# Substitutions in an antibody Fv against ribonuclease VapC47

The target was ribonuclease VapC47 from Mycobacterium tuberculosis.

Target sequence: MIYMDTSALTKLLISEPETTELRTWLTAQSGQGEDAATSTLGRVELMRVVARYGQPGQTERARYLLDGLDILPLTEPVIGLAETIGPATLRSLDAIHLAAAAQIKRELTAFVTYDHRLLSGCREVGFVTASPGAVR

Starting Fv, with heavy (HC) and light (LC) chains each numbered sequentially: VH: EVQLVQSGAEVKKPGSSVKVSCKASGYIFTHYYIHWVRQAPGQGLEWIGEIYPKKVLTKYNQKFKDRATLTVDKSTSTAYMELSSLRSEDTAVYYCARIHHPILPFTLGVWGQGTLVTVSS VL: DIQMTQSPSSVSASVGDRVTITCKASQSIGDEIAWYQQKPGKSPKLLIYKVGGLASGVPSRFSDSGSGTDFTLTISSLQPEDFATYFCQQIFSISPTFGGGTKVEIK

Folding the sequences together gives this model.
Amino acid sequence: MIYMDTSALTKLLISEPETTELRTWLTAQSGQGEDAATSTLGRVELMRVVARYGQPGQTERARYLLDGLDILPLTEPVIGLAETIGPATLRSLDAIHLAAAAQIKRELTAFVTYDHRLLSGCREVGFVTASPGAVR
Amino acid sequence: EVQLVQSGAEVKKPGSSVKVSCKASGYIFTHYYIHWVRQAPGQGLEWIGEIYPKKVLTKYNQKFKDRATLTVDKSTSTAYMELSSLRSEDTAVYYCARIHHPILPFTLGVWGQGTLVTVSS
Amino acid sequence: DIQMTQSPSSVSASVGDRVTITCKASQSIGDEIAWYQQKPGKSPKLLIYKVGGLASGVPSRFSDSGSGTDFTLTISSLQPEDFATYFCQQIFSISPTFGGGTKVEIK
Repeated sequence: MIYMDTSALTKLLISEPETTELRTWLTAQSGQGEDAATSTLGRVELMRVVARYGQPGQTERARYLLDGLDILPLTEPVIGLAETIGPATLRSLDAIHLAAAAQIKRELTAFVTYDHRLLSGCREVGFVTASPGAVR
Repeated sequence: EVQLVQSGAEVKKPGSSVKVSCKASGYIFTHYYIHWVRQAPGQGLEWIGEIYPKKVLTKYNQKFKDRATLTVDKSTSTAYMELSSLRSEDTAVYYCARIHHPILPFTLGVWGQGTLVTVSS
Repeated sequence: DIQMTQSPSSVSASVGDRVTITCKASQSIGDEIAWYQQKPGKSPKLLIYKVGGLASGVPSRFSDSGSGTDFTLTISSLQPEDFATYFCQQIFSISPTFGGGTKVEIK
């Protein structure tokens, strides 16, 4: 399973420098049998990005993108975990992304994000990360 | 190798139906949308509709909505397009095509060989 | 629906010529266009999508440009295998539409 946060989803929807390499990387993961996921938070955040910055018609394209994903629920246990997961300095929305991904930690082969705070949080909890096309 | 292999050519009478199959291989069938496009003799390409095998989600060109039916069989990795109430203007080559990248249903990277459907009395 | 107006409808050219094909959208589609090649009796083949450039295995003599409503496919030096029909496709809307095609014929 691949978990993608909103920073990754946005690059699939809106063409950015990393988009081509991210698409190529996802194709390779599909070839290895990996399904892609986000959470209800990722869904909400993506739709709000489109509402604020999107061109006409991109709302429908965002729905297509989300339909291609498993949408992990924000259950009471996930919310409880989000209260304590990762370093204490982690912002609430980042902690919710980590807790949502923890639901599938046995199947999780990569957490895909371009957000440096989330990358640090993933390291703390021991998730393997990917940021295809990112310059270091 | 990623392949889409379609069923053979068909000759049909007006008012009948046709069901074209598209067998996919070389990739995970449920990760990619399948589109259907037709091309009448000497004409351009016309989009019929799409299906997402994982969730069995369909969308149709409004022109075909009442006559076209898209289905999948996940166990055989096969997509189907059925067109009913055939007329002579439905004579065309019918293509299935898979999207280029998973999740993004927009560009058609892999095409079947096409199925000629001839509608004549 | 977004209409795609492709021109010219045909072009006669010689091997080595530079060939330019244009596509105009009835409204802005940003960079959401794809280009296909179709040889006689064959299915279409993806050549280029705006993001990420050439599809795998497509020769570097193929390129595209444009944004908004006006788009161009260029073959910098035409080869014998490039005599084909070329289609653009807008992928901006949920009902993708194709240009009418441009037939590139040997002069």

All structures and binding outcomes were computed predictions, not measurements.

## HC Y33R + LC G53N + LC I94V

In the starting template, HC Y33 (CDR-H1) lay against target Y64, LC I94 (CDR-L3) contacted target E60 and Y64, and LC G53 (CDR-L2) had no stable partner. The mutant showed poorer predicted binding. HC R33 added hydrogen bonds to Y64, LC N53 grazed target T20 and LC V94 kept both partners, but packing on target S30 and L65 was lost. The smaller valine may have filled its site less well, although it was not tested alone.

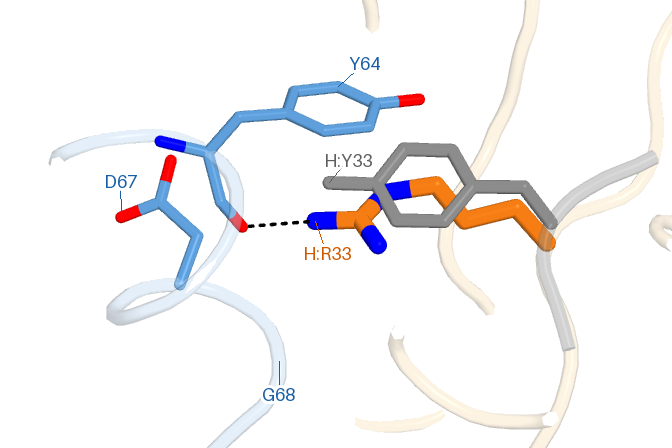
HC Y33R beside target Y64, D67 and G68, with the old side chain gray, the new one orange and target residues blue. In every panel, a dashed line is a polar contact in that particular model; a bond that most other predictions lack is treated as absent in the text.

## HC F106L

HC F106 (CDR-H3) rested on target R61. Leucine was predicted to leave the Fv about as potent a binder as the template. It packed against target Y64 instead, while LC F92 took up R61, an exchange that may have balanced out.

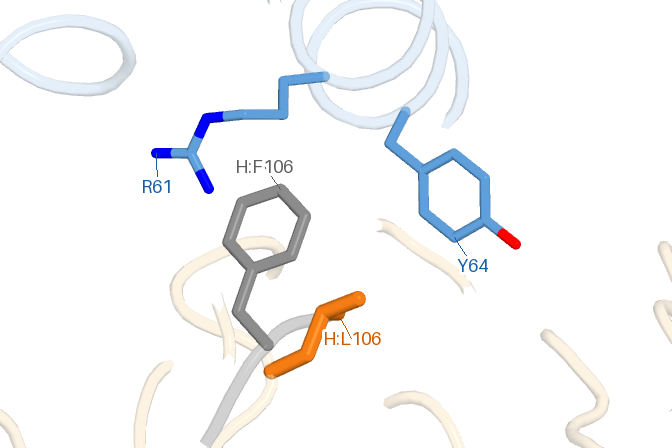
HC F106L with target R61 and Y64.

## HC Y32F + LC F92Y

HC Y32 (CDR-H1) skimmed target T27 and S30, and LC F92 (CDR-L3) covered target P56 and G57. Modelled binding moved neither up nor down. HC F32 packed more closely and the LC Y92 backbone hydrogen-bonded to target R61, perhaps offsetting lost hydrogen bonds to target S30 and G68.

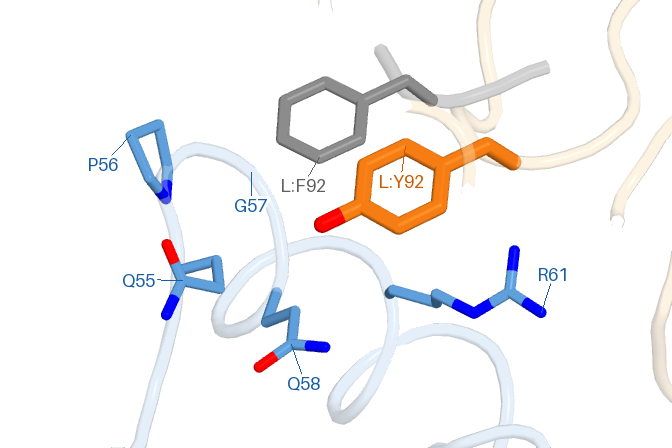
LC F92Y near target P56, G57 and R61.

## HC P105D

HC P105 (CDR-H3) sat against target Y64. With aspartate there, predicted association was favored over the template, and this mutant became the new template. HC D105 only brushed target R23, but LC Y49 gained a hydrogen bond to R23 and HC L104 reached target L13. Salt bridges to target D35 and R61 were lost, as was a hydrogen bond to R61. Removing proline may have let the loop settle differently, and a negative charge plausibly suited the nearby arginine.

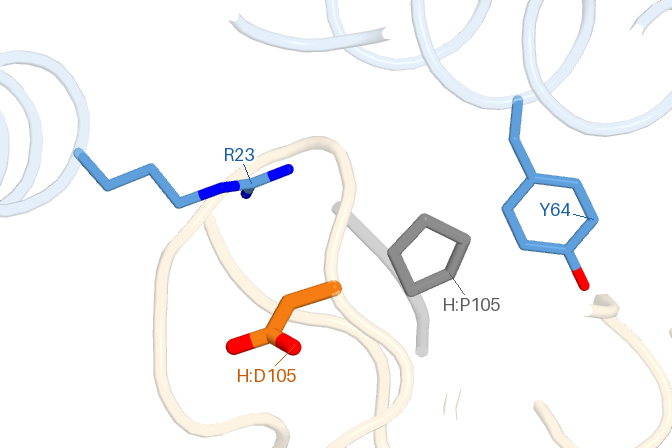
HC P105D with target R23 and Y64.

## HC I103W + HC D105P + LC F92I

In CDR-H3, HC I103 contacted target L65, G68 and L69, and HC D105 bordered target R23; LC F92 engaged target R61. The mutant showed essentially unchanged predicted binding. HC W103 left L65 but reached target L26, D35 and A36, HC P105 returned to target Y64, and LC I92 lay on target P56 and G57. The broad indole may have compensated for restoring proline.

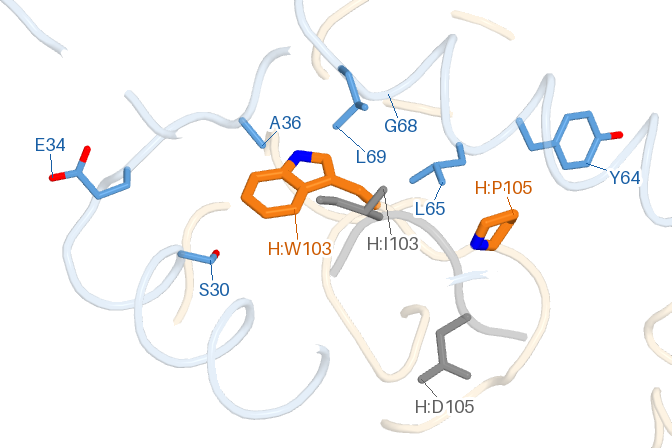
HC I103W + HC D105P among target A36, Y64, L65, G68 and L69.

## HC Y33L + HC K54H + HC H101S

HC Y33 packed against target Y64, HC K54 (CDR-H2) formed a salt bridge with target D70, and HC H101 (CDR-H3) leaned on target R23. The substitutions were predicted to render the Fv a far less potent binder than the template. The pose shifted: HC L33 still met Y64, but HC H54 replaced the salt bridge with a hydrogen bond, HC S101 left R23, and HC E50 lost Y64. Removing a charge and two rings together probably undermined several anchors at once.

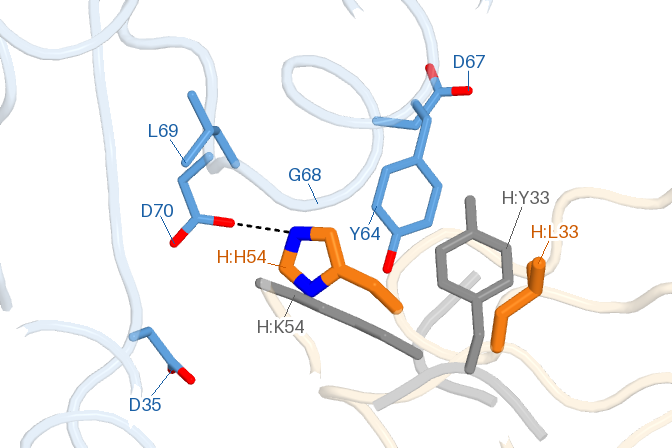
HC K54H + HC Y33L with target D35, Y64, G68 and D70.

## HC Y33R

HC Y33, which flanked target Y64, was replaced alone. In the model, binding stayed level with the template. Arginine kept the packing and hydrogen-bonded to the Y64 backbone, suggesting that its long side chain could stand in for the ring.

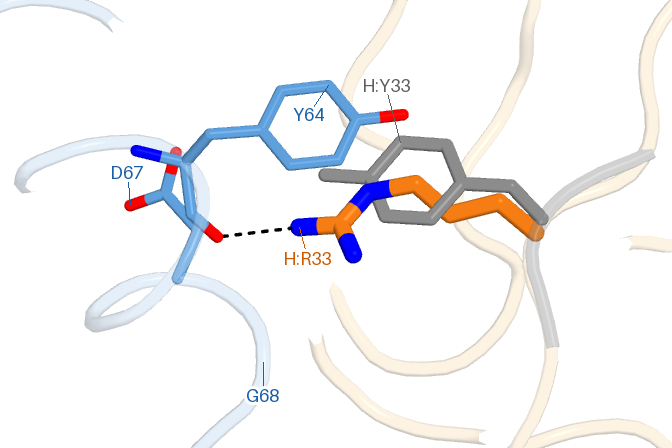
HC Y33R near target Y64, D67 and G68.

## LC E32G

LC E32 (CDR-L1) made only glancing contact with target S15 and R61. Predicted association of the mutant was on par with the template. Glycine had no lasting contact, but the glutamate had already lost its R61 salt bridge in this template and probably contributed little.

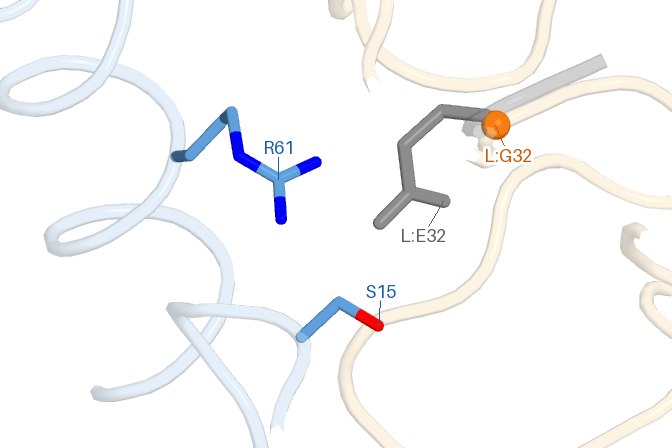
LC E32G with target S15 and R61.

## HC E50I + HC Y52H + LC Y49Q

In CDR-H2, HC E50 hydrogen-bonded to target Y64 and HC Y52 covered target G68; framework residue LC Y49 bonded to target R23. The mutant showed no clear change in computed binding. HC I50 and HC H52 preserved the packing, whereas LC Q49 scarcely reached R23. A new bond from HC Y33 to the Y64 backbone may have offset the losses.

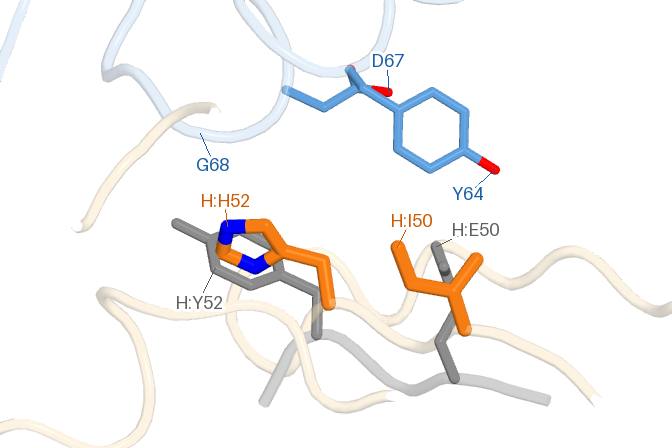
HC Y52H + HC E50I beside target Y64, D67 and G68.

## HC Y52N

The HC Y52 ring lay over target G68. Asparagine was expected to leave binding about as strong as in the template. It hydrogen-bonded to the target D67 backbone while HC K54 packed against G68, so the ring appeared dispensable.

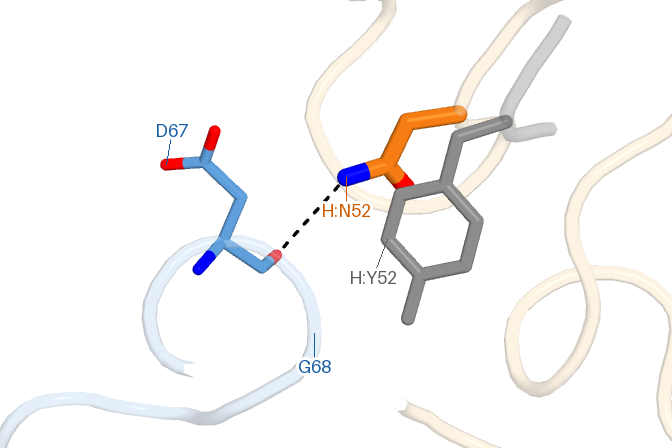
HC Y52N with target D67 and G68.

## HC L57K + HC F106W + LC F92W

HC L57 (CDR-H2), HC F106 and LC F92 contacted target D67, Y64 and R61, respectively. Modelled binding neither rose nor fell. HC K57 formed a salt bridge with D67, and both tryptophans packed against R61. Lost hydrogen bonds to target S15, R23 and L69 may have cancelled these gains.

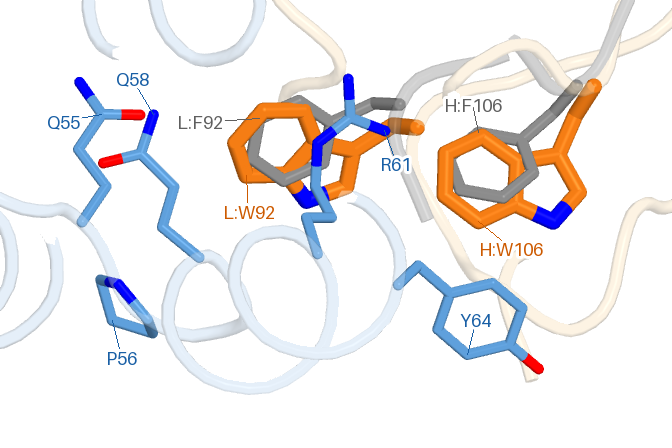
LC F92W + HC F106W near target Q58, R61 and Y64.

## HC Y33R + HC L57K + LC G53N

HC Y33 and HC L57 touched target Y64 and D67, respectively, while LC G53 was unengaged. Predicted association was comparable to the template's. HC R33 bonded to the Y64 backbone, LC N53 grazed target T20, and HC K57 and HC K55 paired with D67. HC K55 gave up its hydrogen bonds to the target backbone, so the salt bridges may merely have replaced existing interactions.

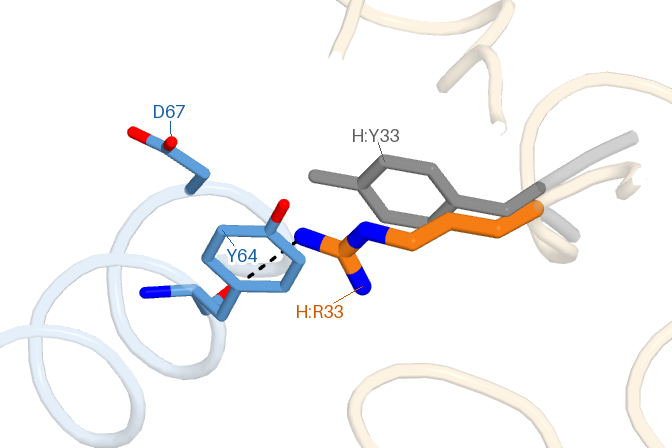
HC Y33R with target Y64 and D67.

## HC Y33L + HC E50F

HC Y33 and HC E50 both contacted target Y64. The mutant showed about the same predicted binding as the template. HC L33 disengaged, but HC F50, HC L57 and HC K59 packed against Y64, suggesting that several arrangements could cover this ring.

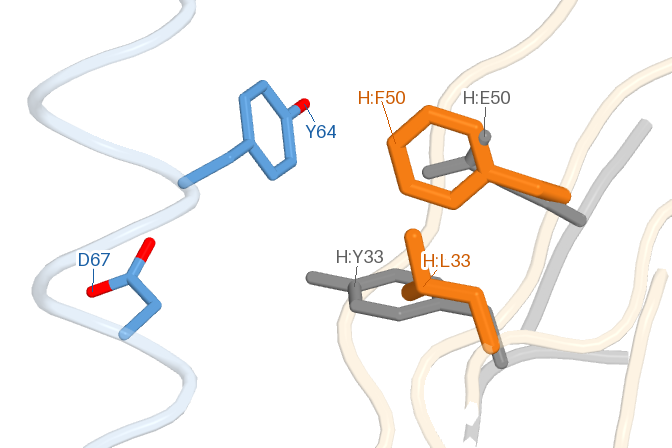
HC E50F + HC Y33L beside target Y64 and D67.

## HC L104G + LC F92Y

HC L104 (CDR-H3) packed among target L13, Y64 and L65, and LC F92 lay against target R61. The pair was predicted to make the Fv a slightly more potent binder and was carried into the template. HC G104 lost the packing but kept a backbone hydrogen bond to target R23, and HC I103 added another. LC Y92 bonded to the target P56 backbone, and HC K54 regained target D35. Glycine's flexibility, the tyrosine hydroxyl or both may have helped.

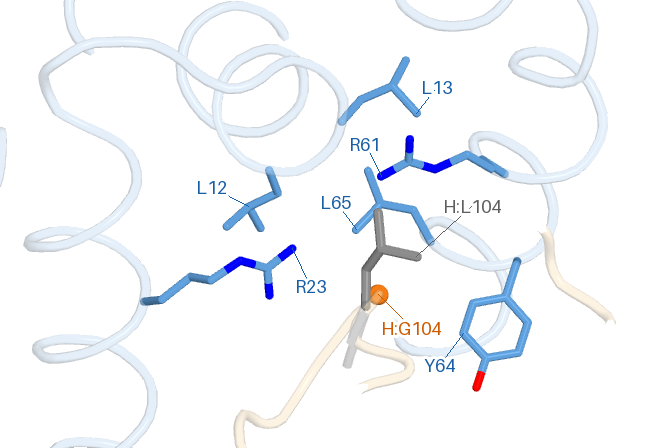
HC L104G among target L13, R23, Y64 and L65.

## HC Y33R + LC G53N + LC S95Y

HC Y33 still rested on target Y64, whereas LC G53 and LC S95 (CDR-L3) lacked stable partners. Computed binding moved in neither direction from the updated template. HC R33 and LC N53 hydrogen-bonded to Y64 and target T20, respectively, and LC Y95 brushed target E60. The added contacts did not explain the flat result.

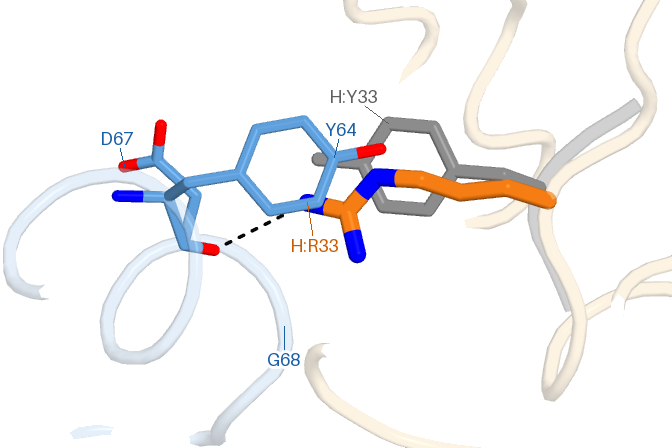
HC Y33R alongside target Y64, D67 and G68.

## HC F106L + LC G53N + LC S95Y

HC F106 spanned target R61 and Y64, while LC G53 and LC S95 remained unengaged. Predicted association was slightly favored over the template, which this mutant replaced. HC L106 kept both partners, LC N53 hydrogen-bonded to target T20, and LC Y95 made no persistent contact. HC P102 gained a backbone bond to target R23, and HC I103 reached target L26. The smaller leucine may have let CDR-H3 seat more closely in this context, although alone it had been neutral in the starting Fv.

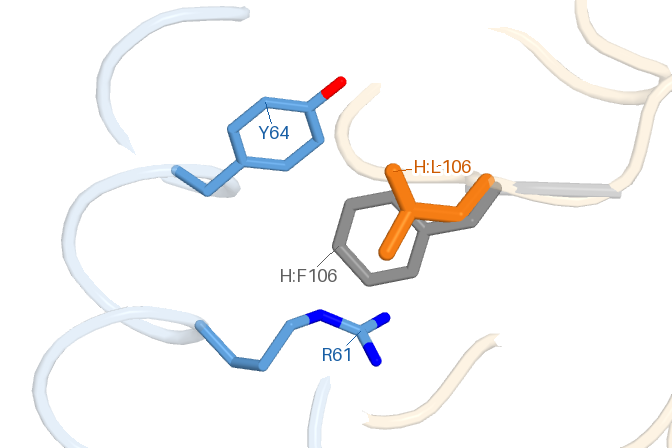
HC F106L beside target R61 and Y64.

## HC H31K + HC I103Q

HC H31 (CDR-H1) hydrogen-bonded to target S30 and D35, and HC I103 nestled against target L26, L65 and L69. The mutant showed poorer predicted binding. HC K31 formed a salt bridge with D35 and HC Q103 bonded to S30, but the glutamine left L65 and L69, and LC K50 approached the like-charged target R23. Placing a polar amide in a leucine patch was a plausible cost, though neither substitution was isolated.

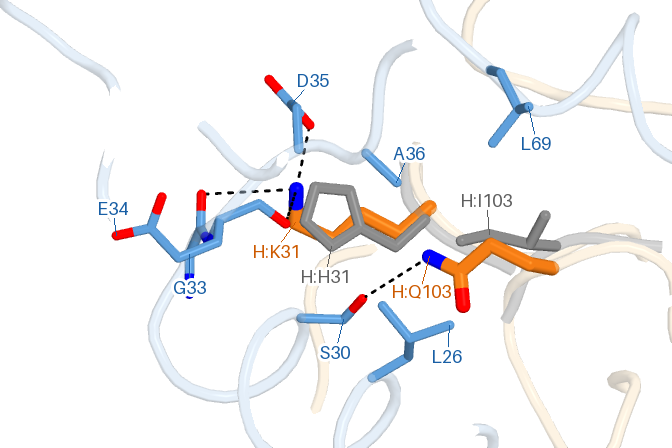
HC I103Q + HC H31K with target L26, S30, D35 and L69.

## LC K50Q

LC K50 (CDR-L2) hydrogen-bonded to target S15. Glutamine was predicted to leave the Fv about equally potent at binding. It bonded to target R23 instead, while HC P102 lost its bond there, apparently an even trade.

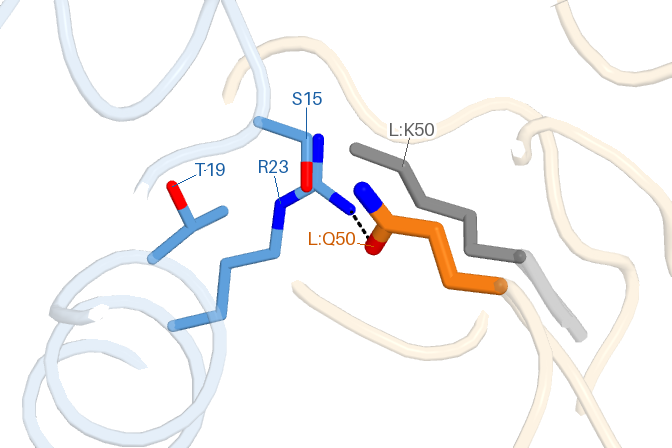
LC K50Q near target S15, T19 and R23.

## Final design and target preferences

The highest-ranked design carried HC L104G + HC P105D + HC F106L + LC G53N + LC F92Y + LC S95Y. Its predicted binding was far better than that of the starting Fv, and its interface was modelled with confidence.

Final sequence: VH: EVQLVQSGAEVKKPGSSVKVSCKASGYIFTHYYIHWVRQAPGQGLEWIGEIYPKKVLTKYNQKFKDRATLTVDKSTSTAYMELSSLRSEDTAVYYCARIHHPIGDLTLGVWGQGTLVTVSS VL: DIQMTQSPSSVSASVGDRVTITCKASQSIGDEIAWYQQKPGKSPKLLIYKVGNLASGVPSRFSDSGSGTDFTLTISSLQPEDFATYFCQQIYSIYPTFGGGTKVEIK

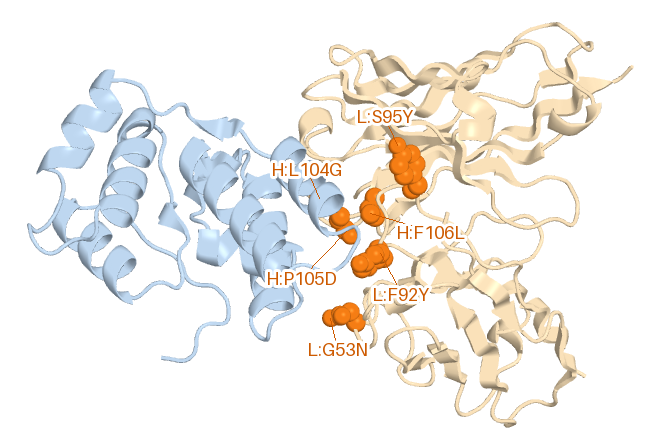
The final complex, with the target pale blue, the Fv pale orange and side chains differing from the start as orange spheres.

The predictions favored a CDR-H3 whose backbone hydrogen-bonded to target R23 and R61, with HC H101 against R23, a hydrophobic HC 103 on target L26, L65 and L69, and a nonpolar HC 106 across target R61 and Y64. Aspartate in place of proline at HC 105 was the only gain traced to a single substitution. Glycine at HC 104, tyrosine at LC 92 and asparagine at LC 53 belonged to slightly favored combinations.

Around this loop, the favored design met target D35 and D70 with a hydrogen-bonding HC H31 and a cationic HC K54, bonded HC K55 to the target backbone, and packed LC I94 against Y64. HC 33, 50, 52 and 57 accepted varied side chains, and extra salt bridges to target D67 brought no predicted benefit.

The predictions argued against combinations that made HC 103 polar, removed both the HC 54 charge and the HC 101 ring, or shortened LC 94. The last was suspect because its companions, HC Y33R and LC G53N, were tolerated together in later templates, but each of these cautions was inferred from mutants with several substitutions.